# Reading a designed interface, one swap at a time

The target here is a DUF6879 domain-containing protein from Actinomycetes, and the stretch used may be only one domain of it. The binder is a minibinder of 94 residues. Every structure below is a computed model, and whether a swap helps, hurts or leaves binding unchanged was likewise judged by computation, not measured at the bench.

Target sequence: MRSAQRSAHHLEMRDAYDLDADYREWSEGNLFDPSERWPWWIELVSSTVARGVAVQRARIVSEPLSSYTRYEYELTGGHNVKAGEDVRWLPRRQSSDLALPGNDFWLFDGVTVLFNHFAGDGTMTGEELVTDQSVVGLCSSAFSAVWERAIPHQEYRPA

Starting binder: GASASISSAENDYPNLFFFIVLAQKYREIQDKEDEDDKDGKGKAKAKAKKKKESLAAKYMALNRQMREELKKNSNPADAEAIFKKYEKKFEALQ

Folding the sequences together gives this model.
């Protein structure tokens, strides 16, 4: 690897996404092991990290956490972190002075943005692949600013 | 299927997997550009850019197809089979 930046950075800014069957199962008190439920994510991320790609996830959340974000928070250790992601949390009240793009995104290798588009009910409606340097620059700066402030998962203790 | 709901993990998997494969194909295109550039200029860069744009369009079309199949999937346990099916299709893109 000659590039110093093999990375997959993900910024999430919603307090809820699709209220899917797994979420509903959890919300009804039927707890499950995410590493058994979604083993294919564990496999993909662990192999990606083993190849030297930094997989980083920043979650901007409103406090007190929504039920959906609480669900994500409680599963993150056994899912994203176990897979090898570096996960950080930023309370939205600490982001007032940041210039953020309007949509969640992945930033790949610092040069390719994949925006995720969601309907108001949290259902994903599409994606948008962008390599325009001004858009990539906005997303790169936003992710870096969020990441610098964000709290590592193991240190984040929401009420 | 009865369920149209997609978990966050099901949304994330295609993004990361297809990035990994797309990045590999981009490196292959770049290596070809570097080799061709030994003989000339300008045309190698434009050819590589056009190839990358064409590949990105094919990737996005295939990704849309996979997501439509995921939306119709009524059993979350079957998501892995859908991923494996489309992984082969994405790896075969030219």
């Amino acid at each position: 690897m000659r590039s110093a930046q093999r990375s997959a950075h993900h910024l999430e800014m919603r307090d809820a996404y699709d209220l899917d069957a797994d979420y509903r199962e959890w919300s009804e008190g039927n707890l499950f092991d995410p590493s058994e439920r979604w083993p294919w994510w564990i496999e993909l991320v662990s192999s990606t990290v083993a190849r030297g790609v930094a997989v980083q996830r920043a979650r901007i959340v409103s406090e007190p956490l929504s039920s959906y974000t609480r669900y994500e928070y409680e599963l993150t250790g056994g899912h994203n972190v176990k897979a090898g992601e570096d996960v950080r949390w930023l309370p939205r009240r600490q982001s007032s002075d940041l210039a953020l793009p309007g949509n969640d995104f992945w930033l790949f290798d610092g040069v390719t943005v994949l925006f995720n588009h969601f309907a108001g009910d949290g259902t994903m409606t599409g994606e948008e692949l962008v390599t325009d340097q001004s858009v990539v620059g906005l997303c790169s700066s936003a992710f870096s600013a969020v990441w610098e402030r964000a709290i590592p998962h193991q240190e984040y203790r929401p009420a | 299927g009865a369920s149209a709901s997609i978990s966050s993990a099901e949304n994330d998997y295609p993004n990361l997997f297809f990035f990994i494969v797309l990045a590999q194909k981009y490196r292959e295109i770049q290596d070809k550009e570097d080799e061709d550039d030994k003989d000339g200029k300008g045309k190698a860069k434009a050819k590589a850019k056009k190839k990358k744009e064409s590949l990105a369009a094919k990737y996005m079309a295939l990704n849309r197809q996979m997501r439509e199949e995921l939306k119709k999937n009524s059993n979350p346990a079957d998501a892995e089979a859908i991923f494996k099916k489309y992984e082969k299709k994405f790896e075969a893109l030219q």

How does the starting design sit? Three helices make up its side of the interface, and helix 1 does most of the work. Near the start of that helix, the binder's Ala9, Glu10, Tyr13 and Leu16 lie along a greasy patch of the target built from Trp38, Trp40, Trp41, Leu44 and Val45. The binder's Asp12 forms a salt bridge (a pairing of opposite charges) with the target's Arg57, though it also sits near the target's Glu12, which carries the same charge as itself. Asn15 hydrogen-bonds to the target's Trp106, Asn116 and Glu127, while Phe19 reaches Phe108 and Asp109. Just ahead of the helix, Ser5 rests on the target's Asp20, and the backbone of Ile6 hydrogen-bonds to Asp18. Helix 2 adds Met60, Asn63 and Arg67 around the target's Glu127. Helix 3 adds Glu80 and Phe83, both against Trp40.

Each mutant below is compared with the best design so far, which at first is this starting binder. Try answering each question before reading on.

1. Does R67H, on helix 2, improve binding, or is it a liability? It's a liability by prediction, and a large one, so Arg67 stays. In the best design so far, Arg67 lies along the target's Glu127 and forms a salt bridge with it. For the His67 mutant, the model finds no placement it can trust, so there are no new contacts to read. A likely reason is charge: arginine is reliably positive, whereas histidine is mostly neutral at ordinary pH and makes a weaker partner for a glutamate.

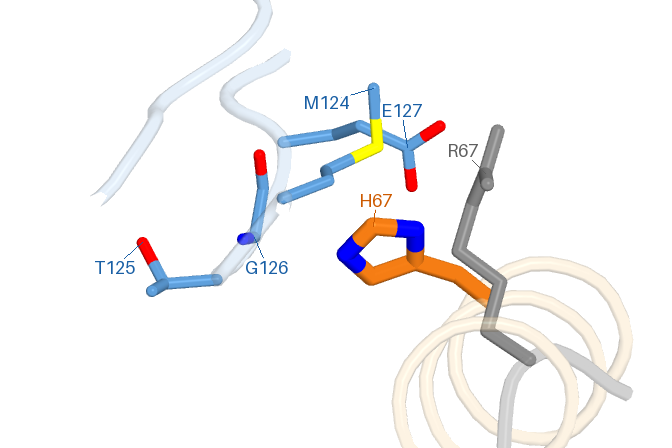
Close-up of R67H laid onto the earlier design's pose, with the old side chain in gray, the new one in orange and the target's Met124, Thr125, Gly126 and Glu127 in blue. Each close-up shows one of several predicted models, with close polar atoms joined by dashes; only those that persist from model to model count as bonds in the text.

2. Would you kindly say whether F83L, on helix 3, is a gain or a loss for binding, in your view? Seemingly a loss, and the predicted drop is large; Phe83 is kept. The phenylalanine sits against the target's Trp40, ring beside ring. With leucine there, the binder's position can no longer be modelled with confidence. Leucine is still greasy but has no aromatic ring, so the lost ring may be what matters at this tryptophan.

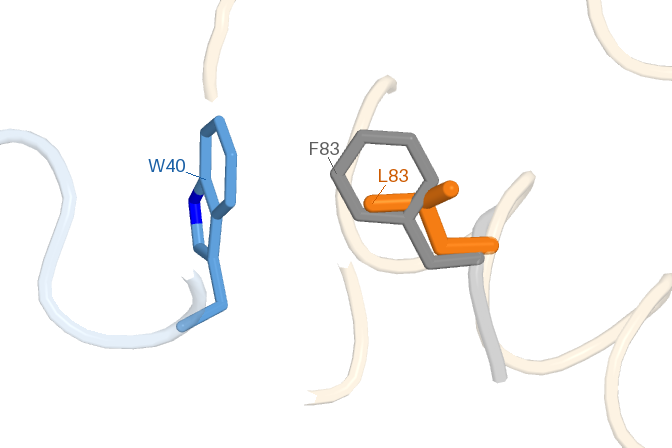
Close-up of F83L laid onto the earlier design's pose, with the target's Trp40.

3. If we introduced F83A at that same position, should we expect the binder to improve? No, expect a steep decline, so the best design so far is again unchanged. Alanine is too short to keep a lasting hold on the target, and the contact with Trp40 goes. The whole binder also shifts in the model, and contacts far from helix 3 disappear: Ser5 on Asp20, the backbone hydrogen bond from Ile6 to Asp18, and the hydrogen bond from Ser8 to Tyr68. This suggests that Phe83 helps hold the binder in place as well as touching one residue.

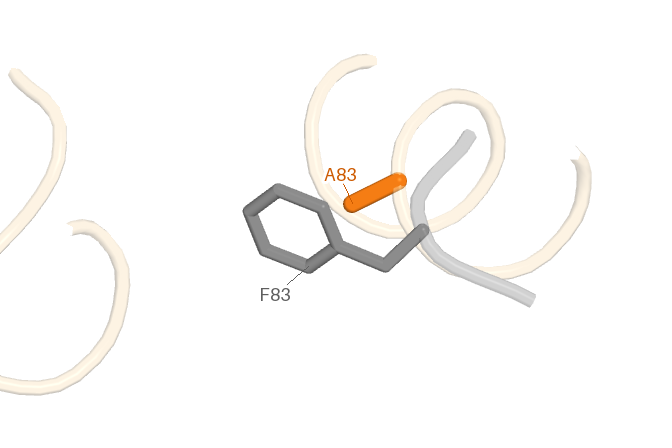
Close-up of F83A, with the old binder laid onto the new pose and no target residue close enough to be drawn.

4. Where does the N11L mutant, changed on helix 1, stand relative to the best design so far in terms of binding the target? Level with it, by prediction, so the swap is not carried forward. Asn11 sits on the target's Met124. Leu11 keeps that contact and adds Phe118, another greasy neighbor. The extra nonpolar contact looks sensible, yet it brings no predicted benefit; perhaps it is offset by giving up a polar side chain.

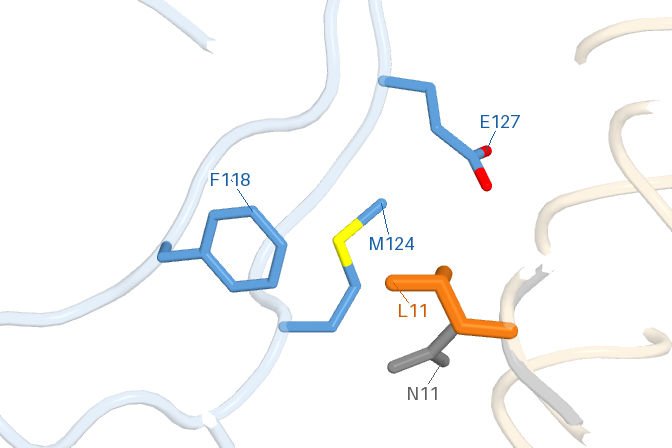
Close-up of N11L, with the target's Phe118, Met124 and Glu127.

5. Does N11R, at the same position, improve binding, or is it a liability? It's predicted to improve binding, and the mutant becomes the best design so far. Like leucine, Arg11 reaches Phe118 and Met124, and it also touches Tyr17. Unlike leucine, it forms a salt bridge with the target's Glu12. The model loses some contacts elsewhere, namely the hydrogen bond from Ser8 to Tyr68 and some of Arg67's packing against Glu127, but the mutant still comes out ahead. Since leucine gained a greasy contact without any benefit, the positive charge is the likelier source of the gain.

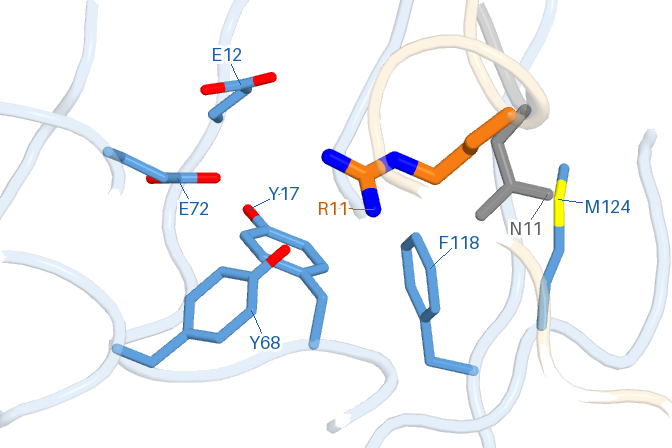
Close-up of N11R, with the target's Glu12, Tyr17, Tyr68, Glu72, Phe118 and Met124.

6. Is P14A, on helix 1 of this improved design, a gain or a loss for binding, in your view? Seemingly neither; it's a predicted wash, and Pro14 remains. Neither proline nor alanine keeps a steady contact with the target here. The surroundings do change in the model: Ser8 regains its hydrogen bond to Tyr68 and Ile20 touches Leu44, while Arg11 loses its salt bridge with Glu12 and both Asp12 and Asn15 lose contacts with Trp106. These gains and losses may roughly cancel, though the contacts alone cannot prove it.

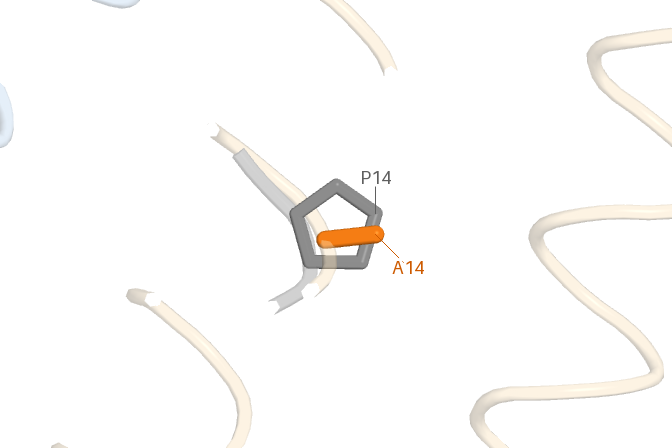
Close-up of P14A, with no target residue close enough to be drawn.

7. If we introduced S5H, in the loop before helix 1, should we expect the binder to improve? Yes, improvement is expected, and this mutant, which also carries Arg11, becomes the best design so far. Ser5 already rests on the target's Asp18 and Asp20. His5 stays on both and adds a hydrogen bond to Asp18. Histidine is larger than serine and can take on some positive charge, so it plausibly suits a spot beside two acidic residues.

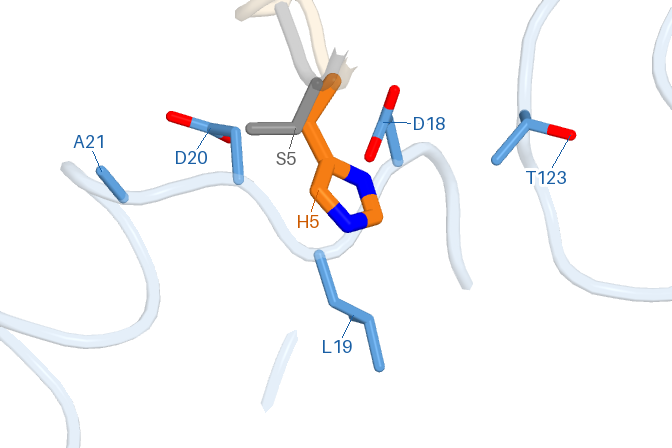
Close-up of S5H, with the target's Asp18, Leu19, Asp20, Ala21 and Thr123.

8. Where would you place the Y13F mutant, on helix 1, relative to the best design so far in terms of binding the target? Behind it, by prediction, so Tyr13 stays. The listed partners are the same before and after: Trp40, Trp41 and Leu44. Phe19 even picks up the target's Ser7 and Ala8, and Ile20 picks up Leu44. The contacts therefore don't explain the decline. The one thing removed is tyrosine's hydroxyl group, so that polar group may be worth something here, even though no hydrogen bond to the target is seen.

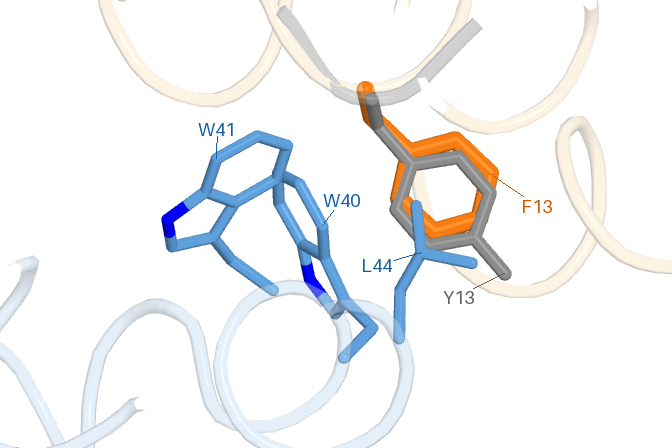
Close-up of Y13F, with the target's Trp40, Trp41 and Leu44.

9. Does A79V, on helix 3, improve binding, or is it a liability? It's a predicted liability, and the best design so far keeps Ala79. Alanine makes no steady contact with the target. Valine only grazes Trp40, while Leu16 elsewhere gains Val45. A little more greasy surface does not pay off in this case. One possibility is that the added bulk crowds a helix that already meets Trp40 through Glu80 and Phe83.

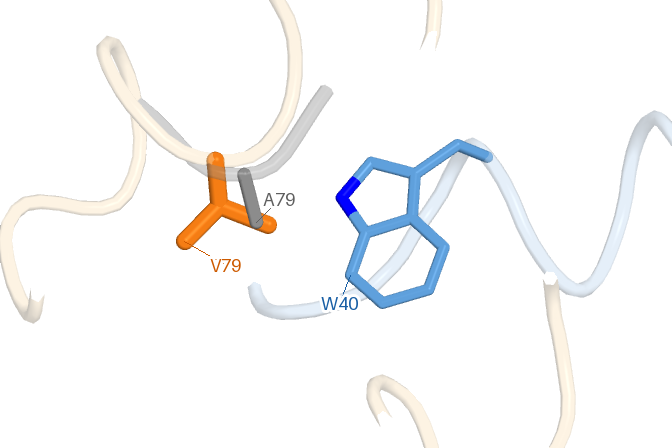
Close-up of A79V, with the target's Trp40.

10. Would you call F19L, in the middle of helix 1, a gain or a loss for binding? Seemingly neither; binding is predicted to stay about the same, and Phe19 is retained. In the current best design, Phe19 touches the target's Phe108, Leu114 and Leu129. Leu19 keeps the first two and exchanges Leu129 for Trp106. Both side chains are large and nonpolar, which probably explains why this pocket accepts either one.

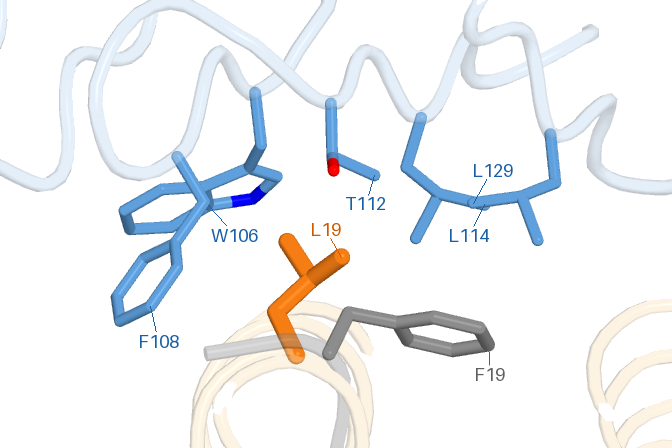
Close-up of F19L, with the target's Trp106, Phe108, Thr112, Leu114 and Leu129.

11. If we introduced F83E, returning to helix 3, should we expect the binder to improve? No, expect a large decline, and Phe83 stays once more. The phenylalanine sits against Trp40, and once glutamate replaces it the model no longer settles on a dependable position for the binder. Glutamate is charged and has no ring, which makes it a poor replacement for an aromatic side chain facing a tryptophan.

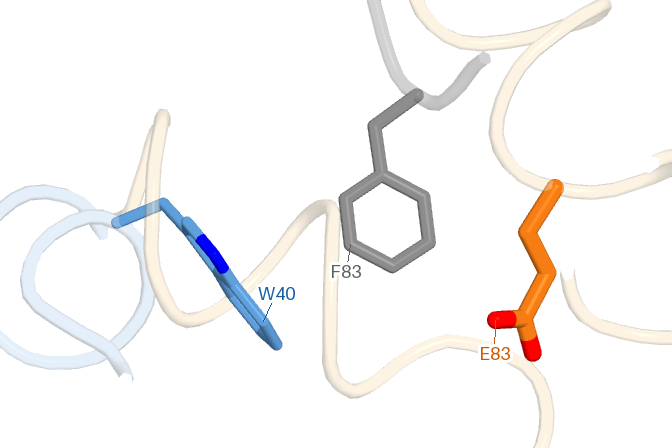
Close-up of F83E laid onto the earlier design's pose, with the target's Trp40.

12. Where does the A56L mutant, on helix 2, stand relative to the best design so far in terms of binding the target? Behind it, by prediction, so Ala56 is kept. Alanine only just reaches the target's Leu129, whereas leucine makes a fuller contact with it. On contacts alone, that should look like progress, so they don't account for the result. Perhaps the space beside Leu129 is too tight for a larger side chain.

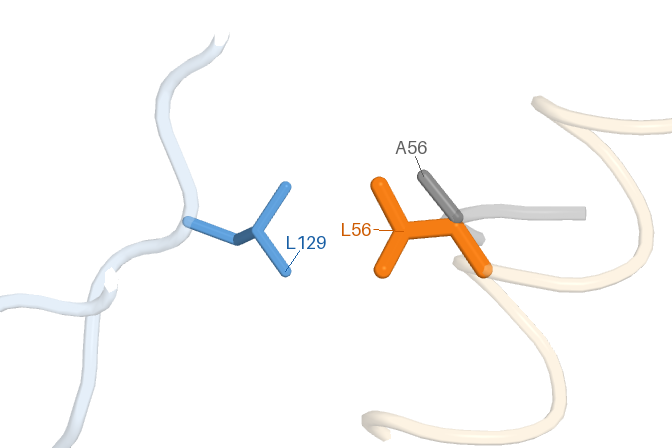
Close-up of A56L, with the target's Leu129.

13. Does E10F, near the start of helix 1, improve binding, or is it a liability? It's a liability, with a large predicted loss, and Glu10 stays. Glu10 lies against the target's Trp40. One might expect an aromatic ring to do that job better, but Phe10 keeps no steady contact with the target at all, and a new touch between Phe19 and Ala8 does not make up for it. The bulkier, uncharged ring seems not to fit where the glutamate did.

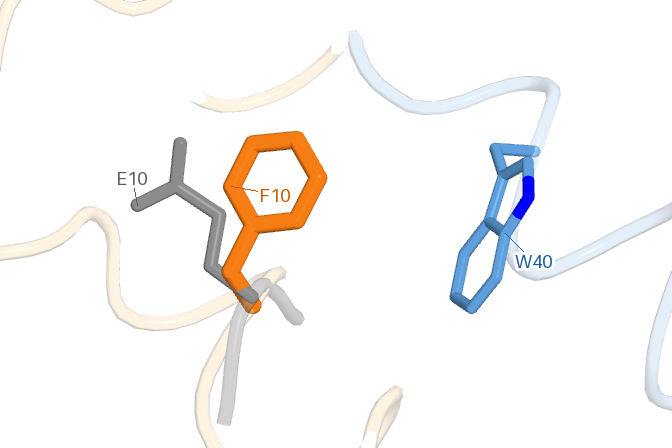
Close-up of E10F, with the target's Trp40.

14. Is L22R, further along helix 1, a gain or a loss for binding, in your view? Seemingly a loss, and the predicted drop is again large; Leu22 is retained. Leu22 sits on the target's Leu129, one greasy side chain against another. With arginine there, no trustworthy placement of the binder emerges. Putting a positive charge against a nonpolar partner is a likely cause.

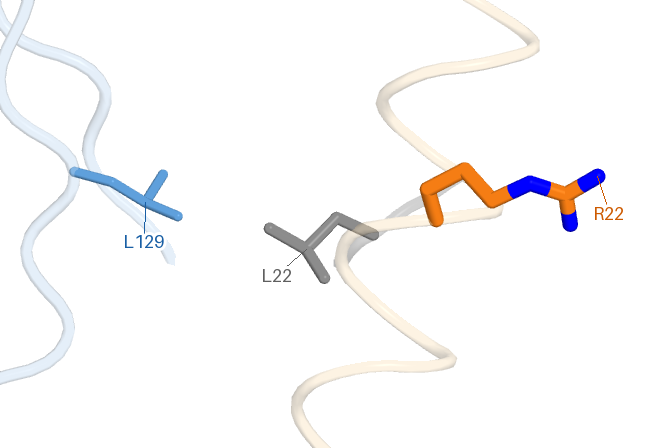
Close-up of L22R laid onto the earlier design's pose, with the target's Leu129.

15. If we introduced F83Y, the gentlest change yet at this position, should we expect the binder to improve? No, expect a large decline, so Phe83 stays. Tyr83 still sits against Trp40, just as Phe83 does, so neither the contact nor the loss of a ring can explain this result. Tyrosine differs only by its added hydroxyl, which may be unwelcome in these surroundings.

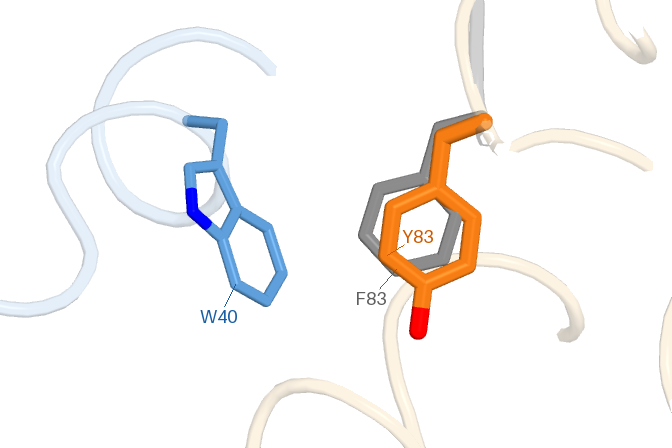
Close-up of F83Y, with the target's Trp40.

The overall best is the mutant that combines N11R and S5H, and it is predicted to bind better than the starting design. Its modelled interface is confident. His5 hydrogen-bonds to the target's Asp18, Arg11 pairs with Glu12, and the Phe83 contact with Trp40 is intact.

Final binder: GASAHISSAERDYPNLFFFIVLAQKYREIQDKEDEDDKDGKGKAKAKAKKKKESLAAKYMALNRQMREELKKNSNPADAEAIFKKYEKKFEALQ

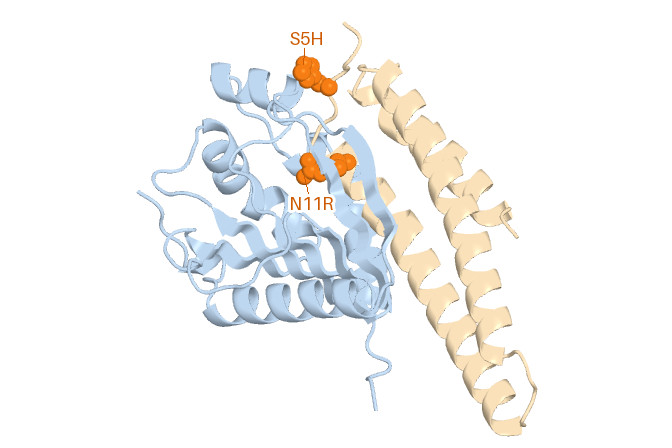
The whole final complex, with the target in pale blue, the binder in pale orange, and the side chains that differ from the start, His5 and Arg11, as orange spheres.

What, then, does this target want from a binder? The predictions favor positive or hydrogen-bonding side chains opposite its acidic residues: arginine at position 11 near Glu12, histidine at position 5 near Asp18 and Asp20, and arginine at position 67 beside Glu127, where histidine fares much worse. At Trp40, they favor phenylalanine at position 83 above all. Leucine, alanine, glutamate and even tyrosine all fall far behind there, so both the ring and its lack of a polar group seem to count. Glutamate at position 10 and tyrosine at position 13 are also best kept, though the reason for the tyrosine is less clear. Along Phe108, Leu114 and Leu129, large nonpolar side chains suit the binder: position 19 takes phenylalanine or leucine, and position 22 should not carry a charge. What is best avoided is adding bulk simply to gain contact, since larger side chains at positions 56 and 79 are predicted to weaken binding even where they touch more of the target.